The binder covered a surface of a bacterial methylated-DNA--protein-cysteine methyltransferase, a DNA repair enzyme, where a loop near the N-terminus lies beside two helices. The patch was largely nonpolar, with charged residues at its rim. The binder was a nanobody, numbered here sequentially along its chain rather than by an antibody scheme. All structures and changes in binding were computed, and none was checked by experiment.

Target: MPDYCLMPDTPAGPLLLQASSQALESVRFLRTFPLSEGESITQATHHPVLHQASEELLAYFAGKLTHFTTPLEPGGTAFQRQVWEALRQIPWGETRTYGEIAHQIGNPAASRAVGLANNRNRLPFFIPCHRVIGASGKLVGYAGGLDVKQALLSLEGIRIAL

Starting nanobody: EVQLVESGGGLVQPGGSLRLSCAASDYPIIFYLMGWYRQAPGKGREFVAAINSYGSTDYADSVKGRFTISRDNSKNTVYLQMNSLRAEDTAVYYCAARPYGEKEFGYWGQGTQVTVSS

Predicted starting complex, target first:
């Protein structure tokens, strides 16, 4: 059974974190994907993974953390995991294009599929999908909203025009 | 660290309006709870209003219905619209920022004077 942590007030709005006993499994933007009618969440108590994840995320938003150490278990298809692993390798303060990620995973023709996998990232922030941009240098979609994506890049010292 | 500069204060008659601005630099304000405080001569600093990163607001009872806090994250600016001003609103108004996860506002502007007088 997954355990949950609600972060009710963050720069990206309310966030719902989900973890097993071993690893963080998802981060959900409740502004974009609200709880269903009748859906209720019981806050986990004394959950080391969720505690680590929430503390690291707050430190990241404060500009005090550039590398996450929370263990991650996003699941997904084999292709999604290839893409997400390539995203994890993008250093803080750097960006890649969708084509560059496609090339990195050995499938240079797959830029559109990389974009879809990037958009389907189950662990935003921890897997830095916000660091992937279009070939023109413009922002193309983000599950938490383009305003949040631009702010995250700005926090990391990257200037992007909308 | 974020730097905050207030503007827009001045002298106004009772019943009048002013709009304060807080221009932020060196860090994006989307990462802060933003607020306005005020301090009248000889008194302690008093909470006025706060706004989180996506627009949820809170107000002191003394200003509800008269003051409106807003933010424009793309301009890195916070505003306080003050309507129906009263003599007791006379104070230095301070913009403040609190990082999420902290208990207290840690970054402050130098303040702007608002004087309400006939």
């Amino acid at each position: 059974m997954p355990d949950y942590c609600l972060m009710p007030d963050t720069p990206a709005g309310p966030l719902l974190l989900q973890a097993s006993s071993q690893a963080l499994e998802s981060v959900r933007f409740l502004r974009t994907f609200p709880l269903s009618e009748g859906e209720s969440i019981t806050q986990a108590t004394h959950h080391p993974v969720l505690h680590q994840a929430s503390e690291e995320l707050l430190a990241y938003f404060a500009g005090k953390l550039t590398h996450f150490t929370t263990p991650l278990e996003p699941g997904g298809t084999a292709f999604q995991r290839q893409v997400w692993e390539a995203l994890r390798q993008i250093p803080w303060g750097e960006t890649r294009t969708y084509g560059e990620i496609a090339h990195q995973i050995g499938n240079p023709a797959a830029s559109r599929a990389v974009g879809l996998a990037n958009n389907r990232n189950r662990l935003p922030f921890f897997i830095p999908c916000h660091r992937v941009i279009g070939a023109s240098g413009k922002l193309v979609g983000y599950a938490g909203g383009l305003d949040v994506k631009q702010a995250l890049l700005s926090l990391e010292g990257i200037r992007i025009a909308l | 660290e974020v730097q905050l500069v207030e503007s827009g204060g001045g002298l106004v008659q009772p019943g009048g309006s002013l709009r304060l601005s807080c221009a932020a630099s060196d860090y994006p304000i989307i990462f802060y709870l933003m607020g306005w405080y005020r301090q009248a001569p000889g008194k302690g600093r008093e909470f006025v209003a706060a706004i989180n990163s996506y627009g949820s607001t809170d107000y002191a009872d003394s200003v509800k219905g008269r003051f409106t806090i807003s933010r424009d994250n793309s301009k890195n600016t916070v505003y306080l619209q003050m309507n129906s001003l009263r003599a007791e609103d006379t104070a230095v108004y301070y913009c403040a920022a609190r990082p999420y996860g902290e208990k207290e506002f840690g970054y402050w502007g130098q303040g702007t004077q608002v004087t309400v007088s006939s």

Initially, the binder's CDR1 lay against the helices. Its Tyr27 hydrogen-bonded to the backbone of target Phe61, Ala62 and Gly63, while Ile30 and Phe31 supplied nonpolar packing. CDR2 and CDR3 held the N-terminal loop: binder Asn52 hydrogen-bonded to target Asp9, and binder Ser53, Tyr54 and Tyr100 packed along the loop. This design was the first running best.

## Mutant 1

Changing tyrosine 100 to phenylalanine in CDR3 was predicted to destabilize the complex severely. The tyrosine had packed against target Asp9, Thr10 and Pro11, whereas the mutant could not be placed reliably. Only a hydroxyl was removed, and it had no identified hydrogen bond, so the contacts did not explain the loss.

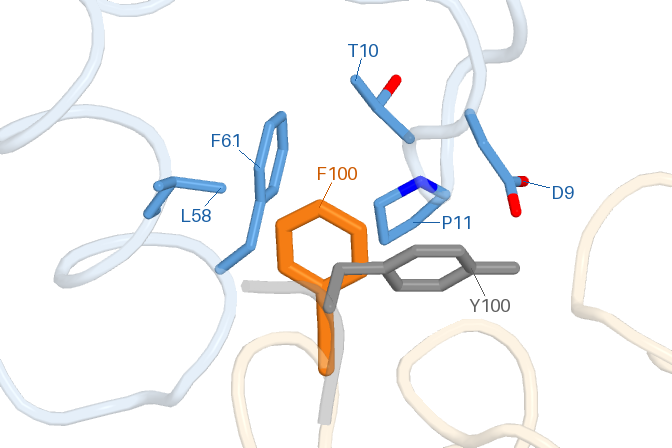
Tyrosine 100 to phenylalanine near target Asp9, Thr10 and Pro11, with the old side chain gray, the new one orange and target residues blue. Only one of the repeated predictions is pictured each time, with dashes for its possible hydrogen bonds; only those that persist from model to model count as bonds in the text.

## Mutant 2

With phenylalanine 31 to tyrosine and asparagine 52 to aspartate, predicted affinity was far lower. No dependable binding geometry emerged. Binder Phe31 had occupied a hydrophobic patch formed by target Pro11, Phe61, Ala151, Leu152 and Leu155, where a hydroxyl might be costly to bury. Aspartate would also put a negative charge beside target Asp9. Either swap could have been responsible.

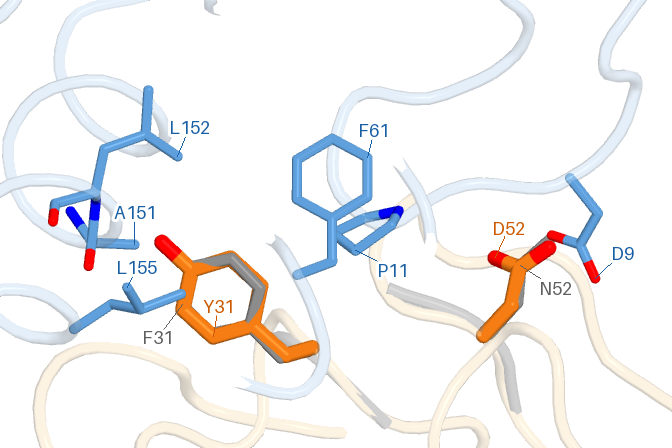
Phenylalanine 31 to tyrosine and asparagine 52 to aspartate, overlaid on the earlier pose near target Asp9, Pro11, Phe61 and Leu152.

## Mutant 3

Proline 28 to isoleucine, together with asparagine 52 to phenylalanine, sharply lowered predicted affinity. Binder Pro28 had only grazed target Ala151, Ser154 and Leu155, but its ring may have constrained CDR1. Phenylalanine could not replace the hydrogen bond from binder Asn52 to target Asp9. The mutant's placement was too uncertain to assign new contacts.

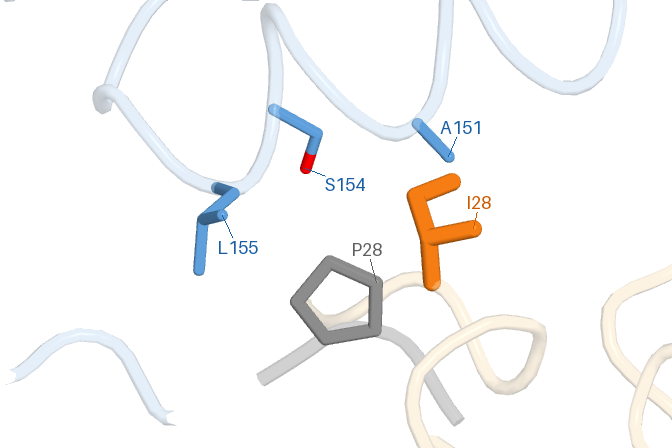
Proline 28 to isoleucine beside target Ala151, Ser154 and Leu155.

## Mutant 4

Isoleucine 30 to leucine and serine 53 to tyrosine were jointly predicted to destabilize the complex greatly. Binder Ile30 had rested on target Val148 and Ala151, and binder Ser53 on target Pro11. The mutant had no trustworthy pose. A large ring replacing serine may have crowded the target loop, although altered branching at position 30 could also have contributed.

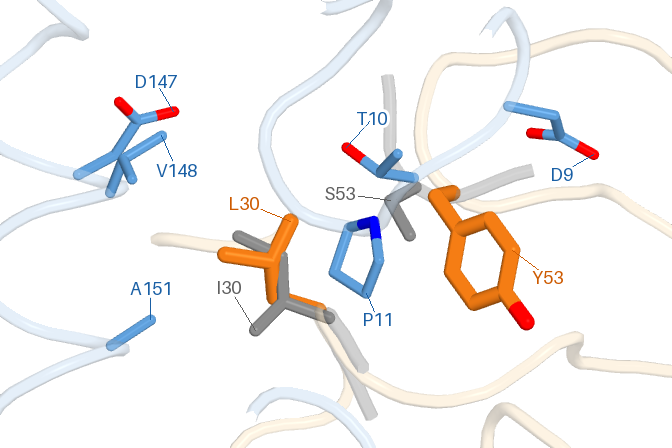
Isoleucine 30 to leucine and serine 53 to tyrosine near target Pro11, Val148 and Ala151.

## Mutant 5

Predicted affinity was much lower for proline 28 to serine alone. The proline's light contact with the target helix gave way to an unresolved binding mode. Such a large effect from a marginal contact suggested a role in shaping CDR1, since proline restricts the backbone as neither serine nor isoleucine does.

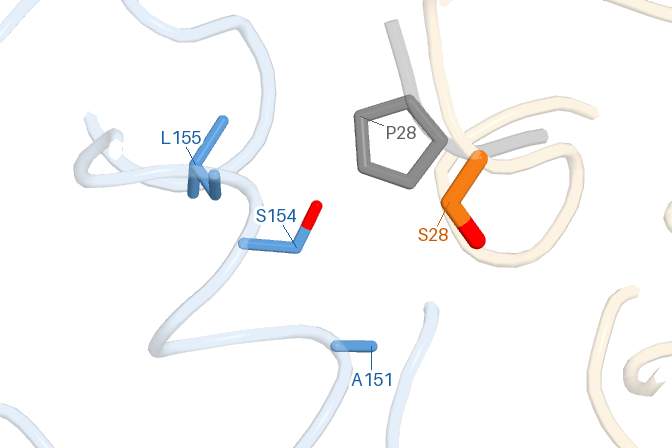
Proline 28 to serine beside target Ala151, Ser154 and Leu155.

## Mutant 6

Two CDR2 swaps, asparagine 52 to glycine and tyrosine 54 to phenylalanine, gave lower predicted affinity. Glycine removed the side chain that bonded to target Asp9 and may have loosened the loop. Binder Tyr54 had packed on target Gly13, Pro14 and Arg31, but whether phenylalanine did likewise was unclear because the complex was not modelled with confidence.

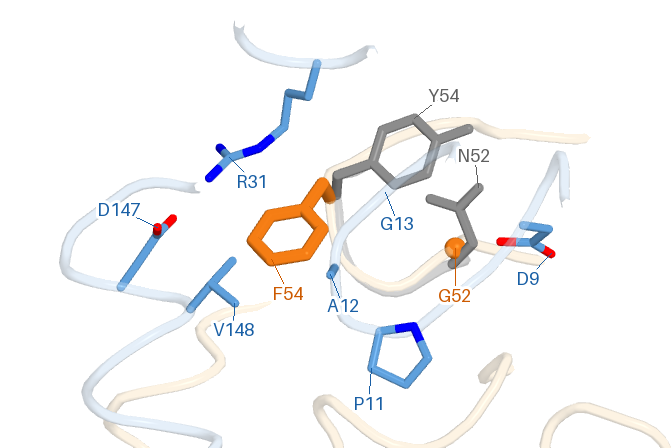
Asparagine 52 to glycine and tyrosine 54 to phenylalanine near target Asp9, Gly13 and Arg31.

## Mutant 7

Tyrosine 27 to methionine and proline 99 to threonine were together predicted to stabilize the complex. Binder Met27 kept the packing on target Leu155 but gave up tyrosine's backbone hydrogen bonds, and binder Ile30 lost target Val148. In CDR3, Thr99 packed on target Ala62, where proline had made no lasting contact. That gain may have outweighed the losses, although the swaps were not separated. This mutant became the running best.

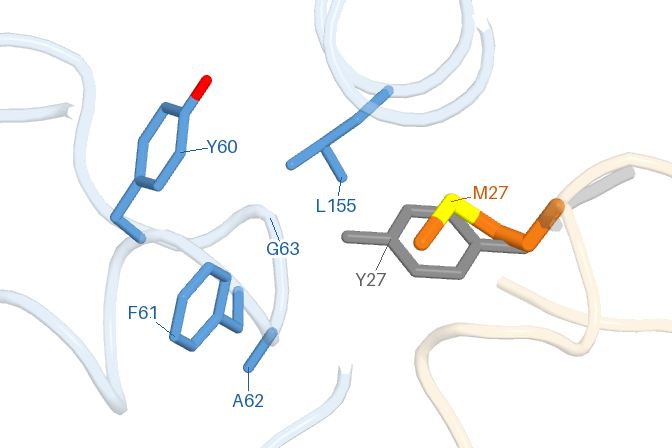
Tyrosine 27 to methionine near target Phe61, Ala62, Gly63 and Leu155.

## Mutant 8

Predicted affinity was higher after the CDR2 swap of threonine 57 to alanine, which was carried forward. Neither side chain touched the target consistently. Binder Pro28 gained packing on target Ser154, so a subtle repositioning was possible, but no local contact accounted for the gain.

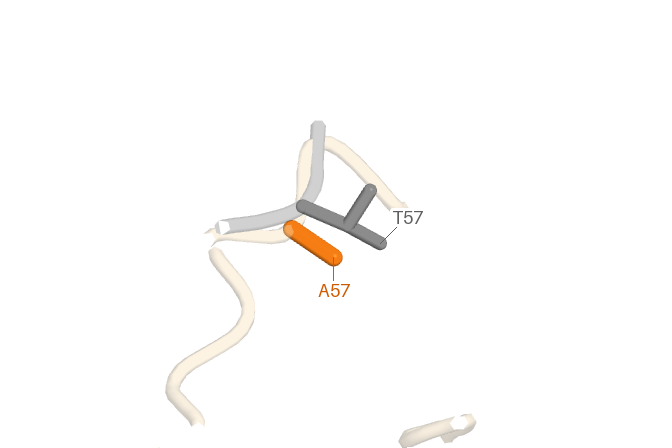
Threonine 57 to alanine, with no target residue close enough to draw.

## Mutant 9

Combining tyrosine 54 to phenylalanine with tyrosine 100 to valine was predicted to destabilize the complex strongly. In the running best, Tyr54 hydrogen-bonded to the backbone of target Pro11 and packed on Pro11, Ala12, Gly13 and Arg31. Phenylalanine lacks that donor, and valine would probably cover less of target Asp9, Thr10 and Pro11 than a ring. No reliable pose was found.

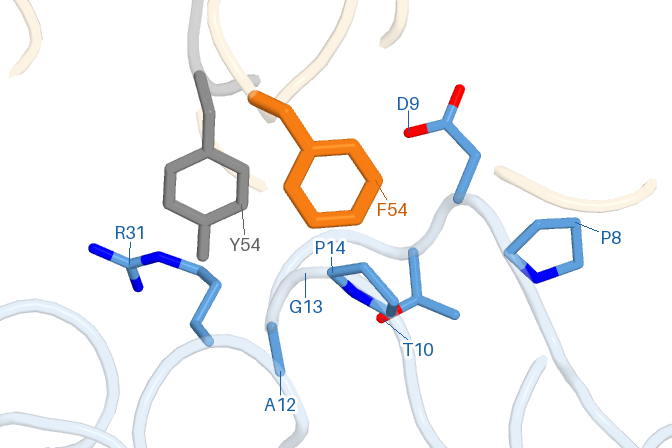
Tyrosine 54 to phenylalanine, overlaid on the earlier pose near target Ala12, Gly13 and Arg31.

## Mutant 10

Reverting methionine 27 to tyrosine while changing tyrosine 54 to phenylalanine lowered predicted affinity. Binder Tyr27 regained hydrogen bonds to the backbone of target Phe61 and Gly63 and packed on Gly63 and Leu155. Binder Phe54 preserved the ring's packing but lost the hydrogen bond to target Pro11. This was consistent with a useful hydroxyl at position 54, though the reversion may have carried its own cost.

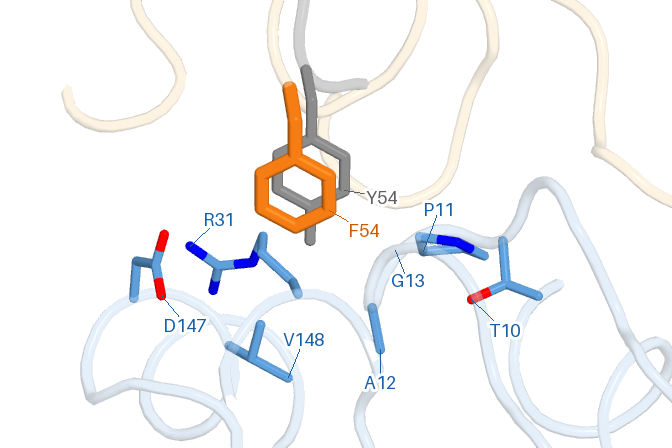
Tyrosine 54 to phenylalanine beside target Pro11, Ala12, Gly13 and Arg31.

## Mutant 11

Predicted affinity fell steeply with isoleucine 30 to valine, phenylalanine 31 to threonine and glycine 101 to arginine. Binder Ile30 had only brushed target Pro11 and Ala151, and binder Gly101 target Leu58. The mutant's position was indeterminate. Threonine plausibly underfilled the hydrophobic patch held by binder Phe31, while arginine added bulk and charge near a leucine.

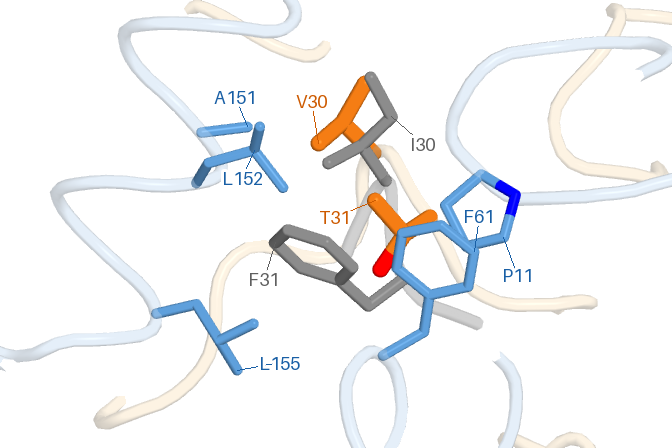
Isoleucine 30 to valine and phenylalanine 31 to threonine, overlaid on the earlier pose near target Pro11, Phe61, Ala151 and Leu155.

## Mutant 12

Isoleucine 30 to phenylalanine left predicted affinity essentially unchanged. The larger side chain turned glancing contacts into packing on target Pro11, Val148 and Ala151. Binder Met27 also reached target Gly63, and binder Pro28 target Leu155. However, binder Asn52 lost its hydrogen bond to target Asp9, perhaps cancelling these gains. The swap was not retained.

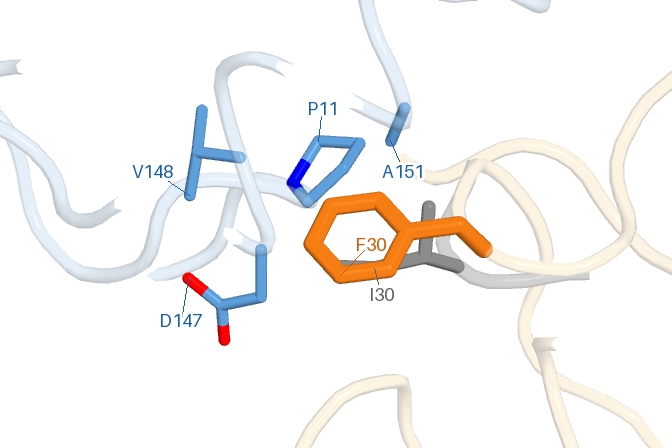
Isoleucine 30 to phenylalanine beside target Pro11, Val148 and Ala151.

## Mutant 13

For tyrosine 54 to leucine with tyrosine 100 to histidine, predicted affinity was far lower. Both tyrosines had lain against the target's N-terminal loop, and the mutant yielded no credible arrangement. Leucine offered neither a flat ring nor a hydroxyl, and the smaller, more polar histidine may have suited target Pro11 poorly.

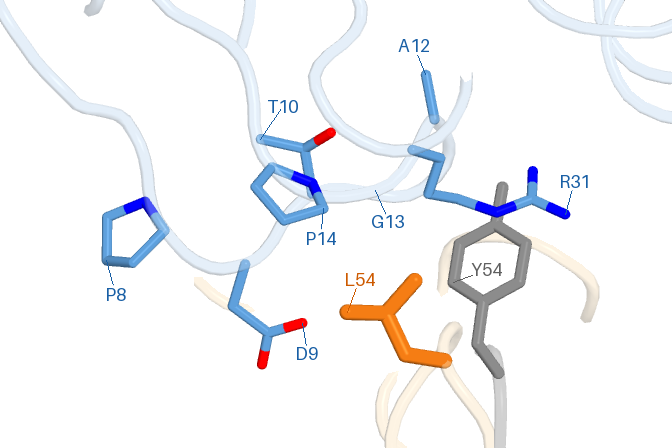
Tyrosine 54 to leucine, overlaid on the earlier pose near target Ala12, Gly13 and Arg31.

## Mutant 14

Isoleucine 30 to phenylalanine, asparagine 52 to arginine and tyrosine 100 to phenylalanine were collectively predicted to stabilize the complex. Binder Phe30 packed on target Pro11, Val148 and Ala151, and binder Arg52 replaced the hydrogen bond to target Asp9 with a salt bridge. Binder Phe100 kept tyrosine's contacts. Binder Tyr54 left target Gly13, gaining a hydrogen bond to Asp147 and packing on Val148, while binder Pro28 gained target Leu155.

The long, positive arginine may have held the target's Asp9 where asparagine had let go in mutant 12, but its contribution was not isolated. Phe100, so unfavorable alone in the starting binder, was accommodated here, suggesting that its effect depended on context. All three swaps entered the running best.

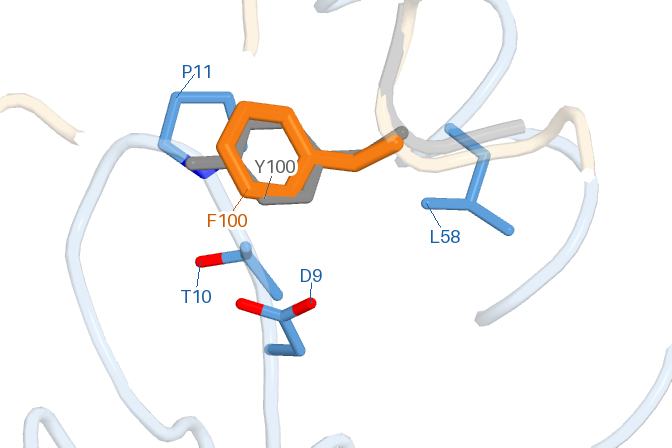
Tyrosine 100 to phenylalanine near target Asp9, Thr10, Pro11 and Leu58.

## Mutant 15

The CDR3 swap of phenylalanine 105 to tyrosine made no appreciable difference to predicted affinity. Neither ring made persistent contact with the target, so the added hydroxyl presumably had little to act on. The running best kept Phe105.

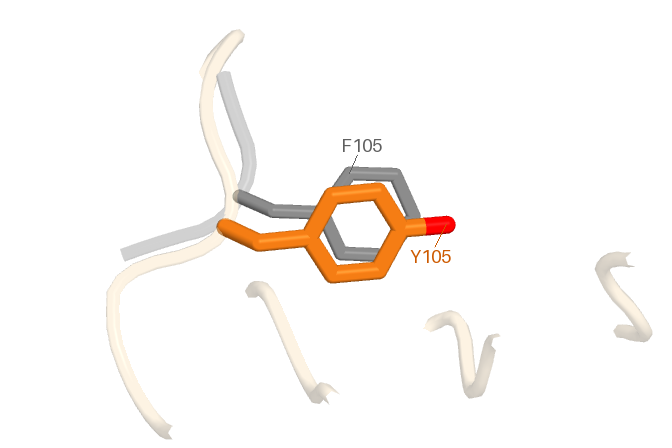
Phenylalanine 105 to tyrosine, with no target residue near enough to show.

## Mutant 16

Phenylalanine 31 to isoleucine, paired with arginine 98 to serine, was predicted to destabilize the complex substantially. The binding mode became uncertain. Although hydrophobic, isoleucine may not have spanned the patch from target Pro11 to Leu155 as the ring had. Binder Arg98 had only skimmed target Asp9, but losing its positive charge could also have mattered.

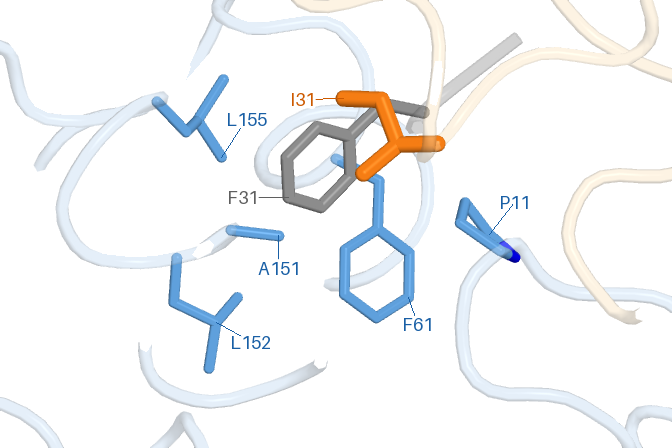
Phenylalanine 31 to isoleucine, overlaid on the earlier pose near target Pro11, Phe61, Ala151, Leu152 and Leu155.

## Mutant 17

Predicted affinity was higher with tyrosine 32 to phenylalanine and leucine 33 to valine, and both were kept. Neither CDR1 position engaged the target steadily before or after. Binder Met27 lost its packing on target Leu155, and binder Tyr54 that on target Val148. The contacts thus offered no explanation, although the swaps may have helped the loop settle internally.

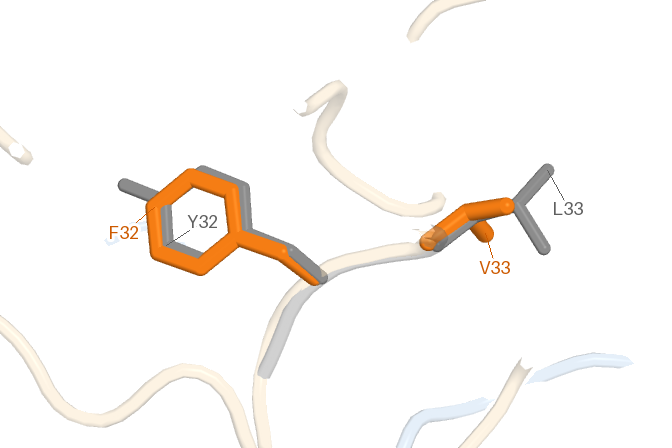
Tyrosine 32 to phenylalanine and leucine 33 to valine, with no target residue within drawing range.

## Final design

Mutant 17 was the best overall, with a confidently modelled interface and far higher predicted affinity than the start. It carried Met27, Phe30, Phe32, Val33, Arg52, Ala57, Thr99 and Phe100.

Final nanobody: EVQLVESGGGLVQPGGSLRLSCAASDMPIFFFVMGWYRQAPGKGREFVAAIRSYGSADYADSVKGRFTISRDNSKNTVYLQMNSLRAEDTAVYYCAARTFGEKEFGYWGQGTQVTVSS

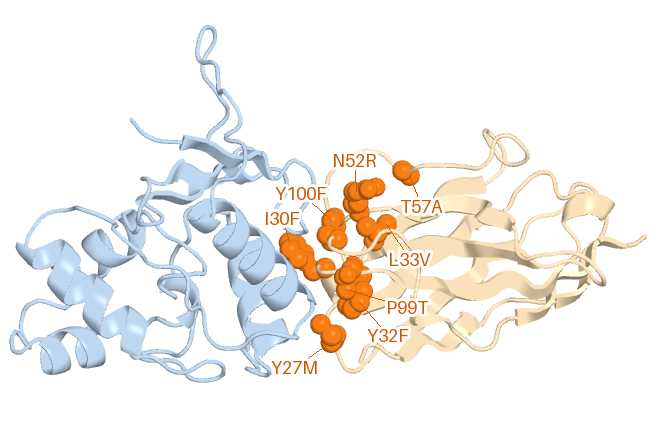
The final complex, with the target pale blue, the binder pale orange and side chains that differ from the start as orange spheres.

The predictions favored an aromatic core around the target's Pro11. Binder Phe31 bridged that proline and target Phe61, Ala151, Leu152 and Leu155, with Phe30 extending the cover to target Val148. An aromatic ring at binder position 100 lay along target Asp9 to Pro11. Binder Tyr54 packed on target Pro11, Ala12 and Arg31, and finally hydrogen-bonded to Arg31 and Asp147.

At the rim, the models favored complementary charges, pairing binder Arg52 with target Asp9 and binder Glu102 with target Lys64. Compact side chains completed the interface, with binder Pro28 on target Ser154 and Leu155, and binder Thr99 on target Ala62. The backbone hydrogen bonds of binder Tyr27 were dispensable.

The predictions argued against replacing the binder's Pro28, Phe31 or Tyr54, against acidic, nonpolar or absent side chains at position 52, against bulk at 53, and against valine or histidine at 100. Apart from Pro28, these cautions rested on combined swaps and were therefore less certain.